Student: The target is a DUF2510 domain-containing protein from Pseudomonadota, possibly just one domain of it.

Target sequence: MNDCYSPHTGEHIRTDNPADWMGRAGTPAPDYDPTLASAFWRGGDWEVVEAQSPANSVPAVVSMRQARLALHAAGLLDAVSTAIESMSGVEGDAARIEWEYAQEIRRDWPVVVAVGGELGLSNDQLDALFQSASLM

Starting minibinder: SIYEEILQKAQEAYRNAVEELQEAKKAGGEGMEEVPEQLKIMLLELERIALKAAEEDEDAEEALRELLRQMERLRLMARLIYRILANQ

Backbone model:
């Protein structure tokens, strides 16, 4: 009863509170990763269809505006600012200049990796941040 | 237009979902995984409404297509935010 579908498209809906407009599938939906795929009810069974979205590729470059918006949405903007402000030496000076004046940020920049490591972010999380930013 | 109104509602639902994700993370993460699914349900309901309106509007195709694209974008953004926050 918890696996429903949109009657217009067949797209899977999992809810404890099915609405009257929702279709009720006769079988449980398969497991799928909703960031990579969708499931669709096809009148007797489920079909998992992979998403064909730019979010599946990691952009090499995003704008500074996009990066700051994504960090803000993830609640990380202050943490990144603090980490950059706390960096010592010539690397820290350069990082603060880039943070204030750069118009773009590249995924492969050493400061991105360094600040990410300081905050305990994995490469997967850094990739997700760039993917999110590219959609901002 | 009805499509602009629907988009505004979708954007508001998205903003609320991101706030909910951030609040759930601060509170220890309980219930966090349900937030993107609840957003999906809200946007699928808005999609149903938009599709129904478009059946009666022969000039709707471009506006509908753009609306659906924007709503799909919002759903993807919310799931990416969830992925970032859930693994911290």
């Amino acid at each position: 009863m918890n696996d429903c579908y949109s009657p217009h498209t067949g797209e899977h809906i999992r809810t404890d509170n099915p609405a009257d407009w929702m279709g009720r599938a006769g079988t449980p939906a398969p497991d799928y990763d909703p960031t990579l795929a969708s499931a669709f009810w096809r009148g007797g069974d489920w079909e998992v269809v992979e998403a064909q979205s730019p979010a599946n590729s990691v952009p090499a470059v995003v704008s500074m505006r996009q990066a700051r918006l994504a960090l803000h949405a993830a609640g990380l903007l202050d943490a990144v600012s603090t980490a950059i402000e706390s960096m010592s030496g010539v690397e820290g000076d350069a990082a603060r200049i880039e943070w204030e004046y750069a118009q773009e940020i590249r995924r492969d920049w050493p400061v991105v990796v360094a600040v990410g490591g300081e905050l305990g972010l994995s490469n997967d999380q850094l990739d997700a941040l760039f993917q999110s930013a590219s959609l901002m | 237009s009805i499509y602009e109104e629907i988009l505004q509602k979708a954007q508001e639902a998205y903003r609320n979902a991101v706030e909910e994700l951030q609040e759930a993370k601060k509170a220890g993460g309980e219930g966090m995984e349900e937030v993107p699914e609840q957003l999906k349900i809200m946007l699928l309901e808005l999609e149903r409404i938009a599709l129904k309106a478009a059946e009666e509007d022969e000039d709707a195709e471009e506006a509908l297509r753009e609306l659906l694209r924007q709503m799909e974008r919002l759903r993807l953004m919310a799931r990416l935010i969830y992925r970032i926050l859930a693994n911290q």

Where does the binder sit?

Tutor: Its second helix lies along the target's His8, Glu11, Ile13 and Trp21. Its first helix meets target Ala73, and its third reaches from there to Gln125 and Leu135. All structures and binding effects here are computed, not measured.

Student: Could Pro36→Arg boost the binder's affinity?

Tutor: Yes, predicted binding improves. On helix 2, proline has no steady contact, whereas arginine rests against target Pro34. That may outweigh binder Glu37 losing its hydrogen bond to target Arg14. Arg36 carries forward.

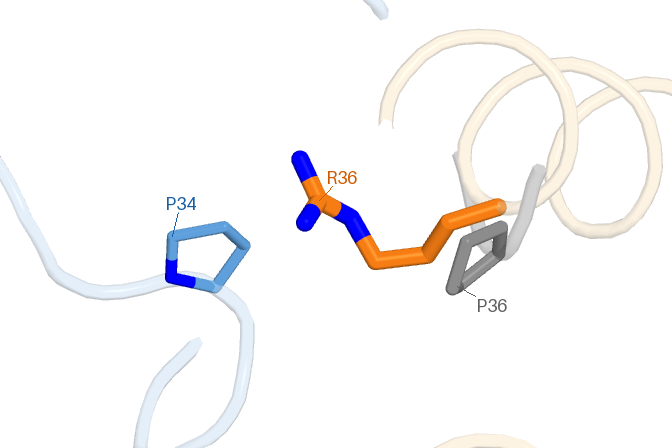
Pro36→Arg, with the old side chain gray, the new one orange and target Pro34 blue. These views use one predicted model apiece and draw its polar contacts as dashes; only those that persist from model to model count as bonds in the text.

Student: Does binding rise after Gln22→Met + Gln88→Thr?

Tutor: No, it is predicted to fall sharply. On helix 1, Gln22 hydrogen-bonds to the backbone of target His72 and Ala73; methionine lacks that amide and only grazes Gly75. The binder's tail also loses its faint contacts with Thr88, so either substitution could contribute.

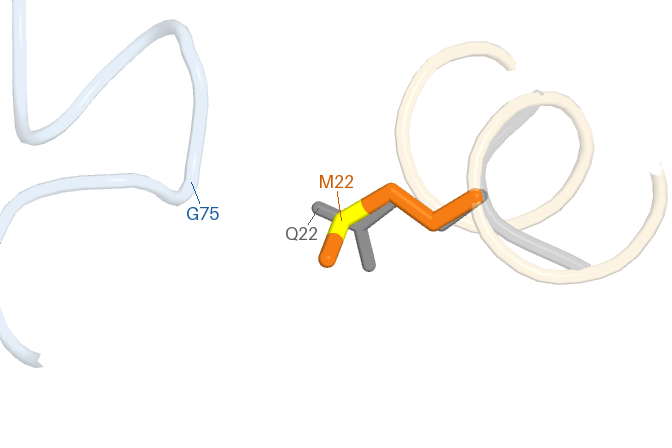
Gln22→Met near target Gly75, with the old binder overlaid on the new pose.

Student: Would Leu51→Val + Ile84→Val tighten or loosen the grip?

Tutor: Tighten it, in the prediction, and both are kept. The smaller side chains retain their partners: target His8 for Val51, and target Ala74, Gln125, Ala128 and Leu129 for Val84 on helix 3. Binder Gln22 gains contact with target Gly75, but the contacts don't clearly explain the improvement.

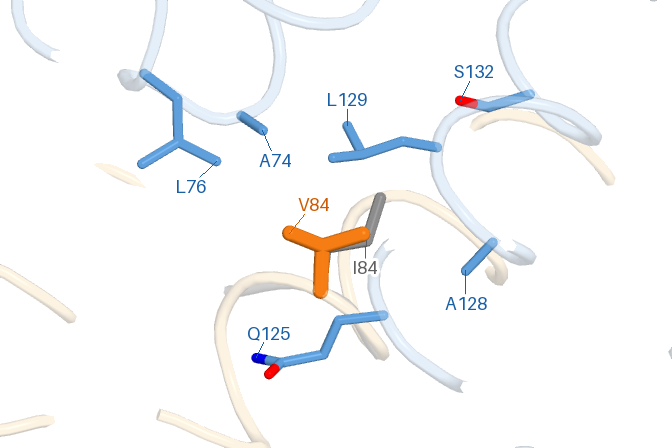
Ile84→Val among target Ala74, Gln125, Ala128 and Leu129.

Student: Could Gln22→Arg boost binding?

Tutor: No, it is expected to reduce it. Arginine only brushes target Ala74 and Gly75, giving up the backbone hydrogen bonds. Methionine loses these too, suggesting that glutamine's length and amide suit this spot.

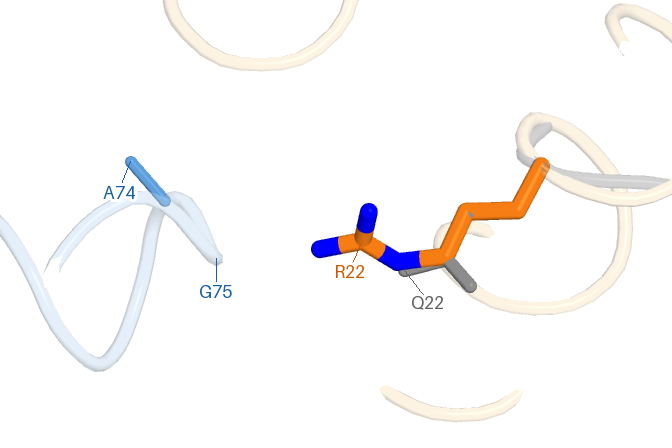
Gln22→Arg near target Ala74 and Gly75, with the old binder overlaid on the new pose.

Student: Does affinity rise with Lys40→Met + Glu47→Asp?

Tutor: No, predicted affinity drops steeply. Beforehand, on helix 2, Lys40 hydrogen-bonds to target His12's backbone and Glu47 touches target His8. The variant cannot be placed reliably, so its contacts are unknown and neither substitution can be singled out.

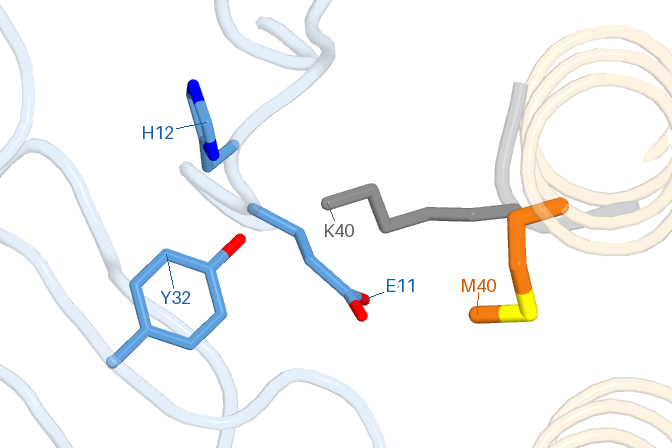
Lys40→Met with target Glu11, His12 and Tyr32.

Student: Would Val51→His tighten or loosen the hold?

Tutor: Neither, by the prediction. Histidine still leans on target His8 and adds a hydrogen bond to it, which may merely repay the cost of shedding water. Val51 stays.

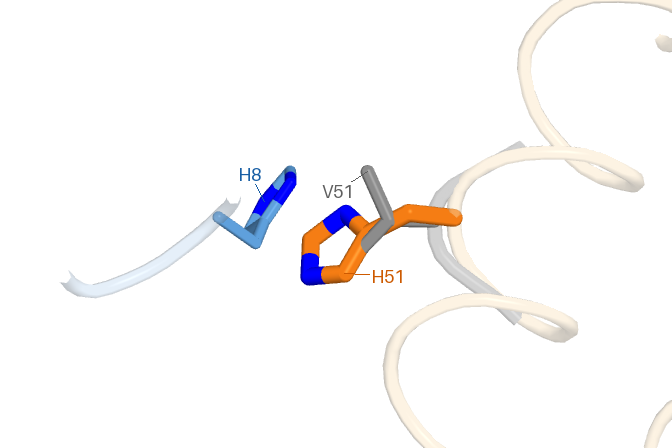
Val51→His beside target His8.

Student: Could Arg79→Lys strengthen binding?

Tutor: No, modelled binding weakens. On helix 3, lysine keeps the contact with target Thr35 and adds hydrogen bonds to Ser38 and the Ala37 backbone, while binder Asn87 loses packing against target Gln125. These mixed changes don't readily explain the decline.

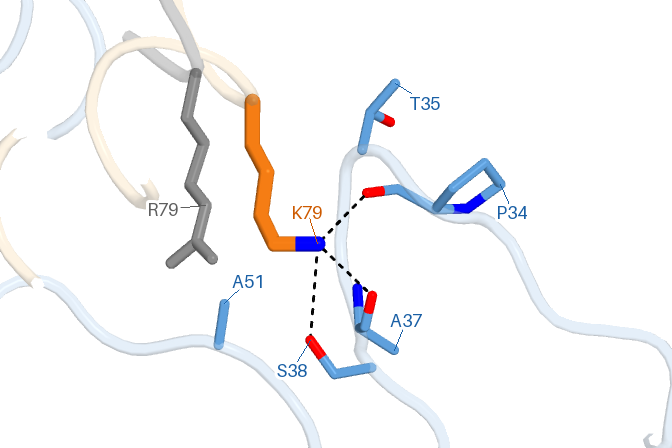
Arg79→Lys near target Thr35, Ala37 and Ser38.

Student: Does binding rise after Arg48→Tyr + Arg83→Met?

Tutor: Yes, it is predicted to rise, and both join the best design so far. On helix 2, Arg48 touches target Trp21; tyrosine reaches Pro7 too, plausibly because its ring suits those nonpolar rings. On helix 3, Met83 touches target Thr35 less than arginine does. This step cannot separate their effects.

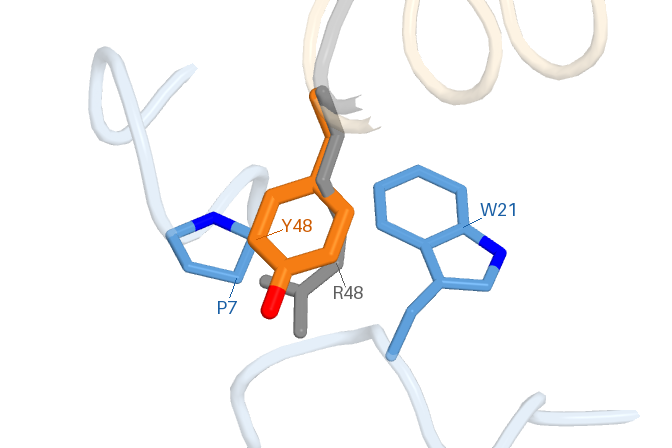
Arg48→Tyr beside target Pro7 and Trp21.

Student: Would Lys40→Tyr + Asn87→Leu tighten or loosen the grip?

Tutor: Loosen it greatly, in the model. Tyr40 hydrogen-bonds to target Glu11 and His12 but cannot replace lysine's salt bridge to Glu11. At the end of helix 3, Leu87 lets go of target Gln125. Binder Glu47 also comes close to target Glu11, possibly adding repulsion.

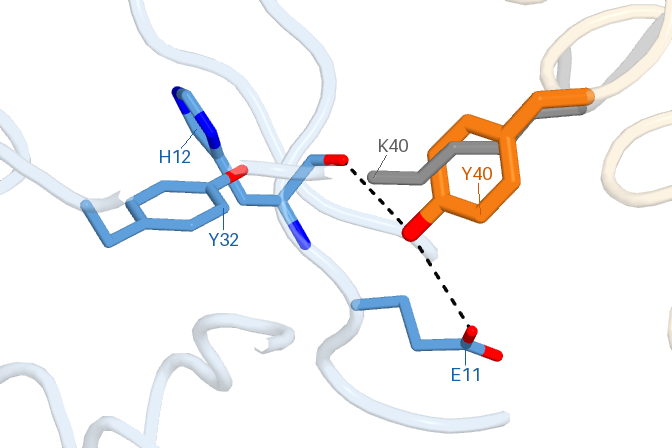
Lys40→Tyr with target Glu11, His12 and Tyr32.

Student: Could Tyr48→Met + Leu80→Val boost affinity?

Tutor: No, computed affinity declines. Met48 retains target Pro7 and Trp21 and adds His8; Val80, on helix 3, retains target Ala128, Gln131 and Ser132. The cost may lie elsewhere, as binder Lys40 and Val84 lose packing against target Glu11 and Ala74, respectively.

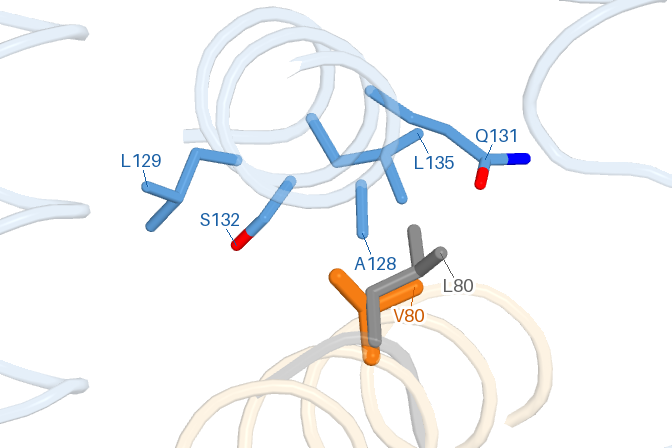
Leu80→Val among target Ala128, Gln131 and Ser132.

Student: Does binding go up with Leu68→Arg?

Tutor: No, it is expected to fall. This helix 3 position merely trades a glancing contact with target His8 for one with Thr9. The effect may be indirect: binder Leu76 leaves target Pro54, and binder Arg79 loses its hydrogen bond to target Gln52.

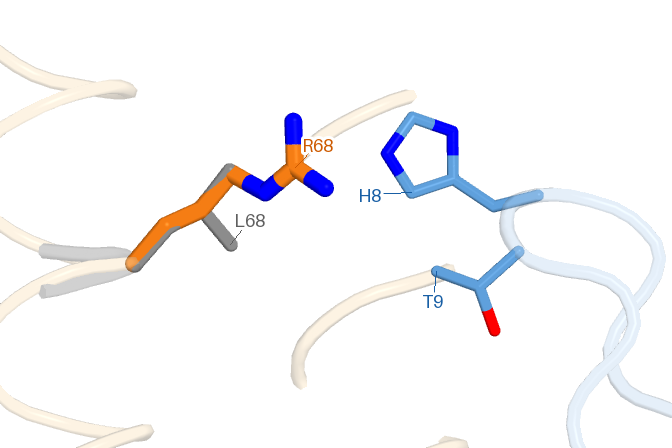
Leu68→Arg near target His8 and Thr9.

Student: Would Lys40→Leu tighten or loosen the hold?

Tutor: Loosen it, by the prediction. Leucine only skims target Glu11 and His12, losing the salt bridge and backbone hydrogen bond. Methionine, tyrosine and leucine all lack lysine's positive charge, which probably matters beside that glutamate.

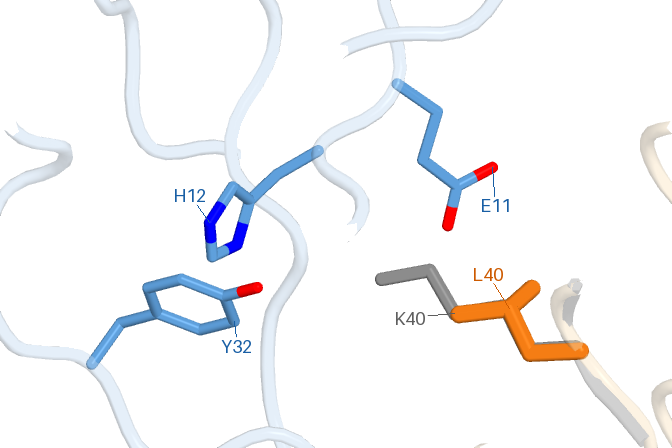
Lys40→Leu with target Glu11, His12 and Tyr32.

Student: Could Arg75→His improve binding?

Tutor: No, predicted binding weakens. Arginine reaches from helix 3 to form a salt bridge with target Glu11. Histidine makes no steady contact, presumably because it is shorter and mostly uncharged.

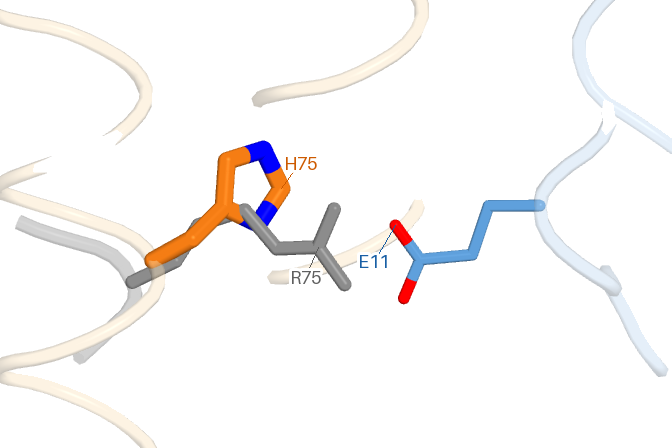
Arg75→His with target Glu11.

Student: Does binding rise after Leu76→Ser + Arg79→Lys?

Tutor: No, it falls in the model. On helix 3, Ser76 swaps leucine's packing against target Pro54 and Leu135 for hydrogen bonds to Ser132. Lys79 still touches target Thr35 but loses arginine's bonds to the Thr35 and Gln52 backbones. Binder Gln22 loses its hydrogen bonds too, so several causes are possible.

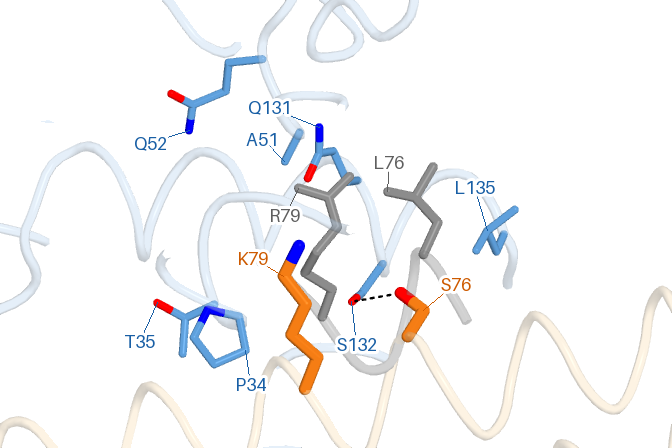
Leu76→Ser + Arg79→Lys near target Thr35, Gln52, Ser132 and Leu135.

Student: Would Tyr48→Trp + Arg75→Lys tighten or loosen the grip?

Tutor: It is predicted to loosen. Trp48 keeps target Pro7 and Trp21 and adds His8, but Lys75 loses the salt bridge to target Glu11. Alongside the histidine result, this suggests arginine's reach matters, though tryptophan may share the blame.

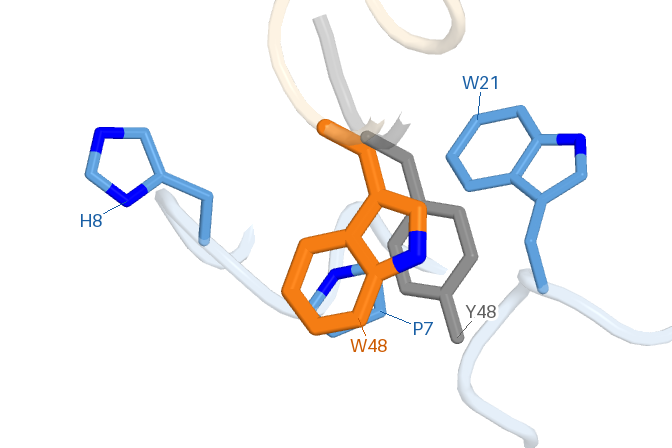
Tyr48→Trp beside target Pro7, His8 and Trp21.

Student: Could Arg79→Pro + Leu80→Ile boost affinity?

Tutor: No, predicted affinity falls sharply, and the binder shifts. Pro79 loses arginine's hydrogen bonds, while Ile80 moves from target Gln131 and Ser132 toward Leu121, Gln125 and Leu129. Binder Val18 and Gln22 lose their hold around target Ala73. Proline may distort helix 3, although its effect isn't isolated.

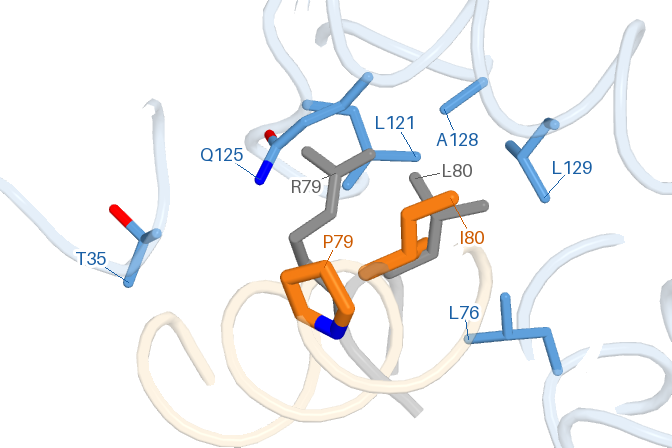
Arg79→Pro + Leu80→Ile near target Thr35, Leu121, Gln125 and Leu129, with the old binder overlaid on the new pose.

Student: Which variant ranks highest overall?

Tutor: The one carrying Pro36→Arg + Arg48→Tyr + Leu51→Val + Arg83→Met + Ile84→Val. It is predicted to bind far better than the start, with a confidently modelled interface.

Its sequence: SIYEEILQKAQEAYRNAVEELQEAKKAGGEGMEEVREQLKIMLLELEYIAVKAAEEDEDAEEALRELLRQMERLRLMARLIYMVLANQ

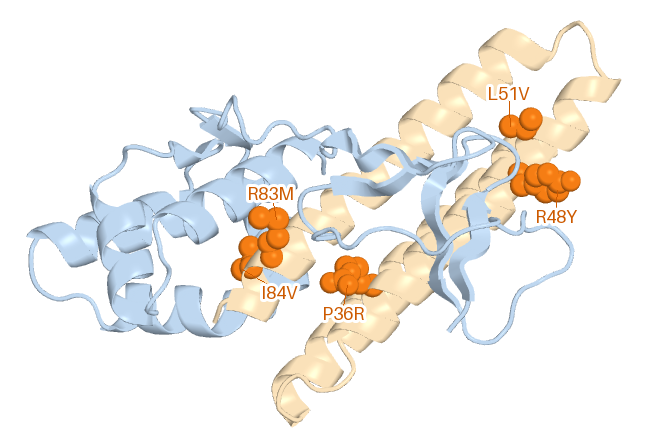
The final complex, with the target pale blue, the binder pale orange and side chains that differ from the start as orange spheres.

Student: What does this target want from a binder?

Tutor: The predictions favor long, positive side chains, Lys40 and Arg75, around target Glu11. They also favor hydrogen bonds to the target backbone, from binder Gln22 to His72 and Ala73, and from binder Arg79 to Thr35 and Gln52.

For packing, they favor Arg36 against target Pro34, aromatic Tyr48 against target Pro7 and Trp21, and compact valines at 51 and 84, facing target His8 and the Ala74, Ala128 and Leu129 patch. Binder Leu76 and Leu80 supply nonpolar bulk near target Leu135 and Ser132. Apart from Arg36, these packing preferences rest on paired substitutions.

They argue against neutralizing binder position 40, shortening 75 or 79, replacing Gln22, or putting arginine at 68, and probably against proline within helix 3. Extra hydrogen bonds alone do not ensure better predicted binding.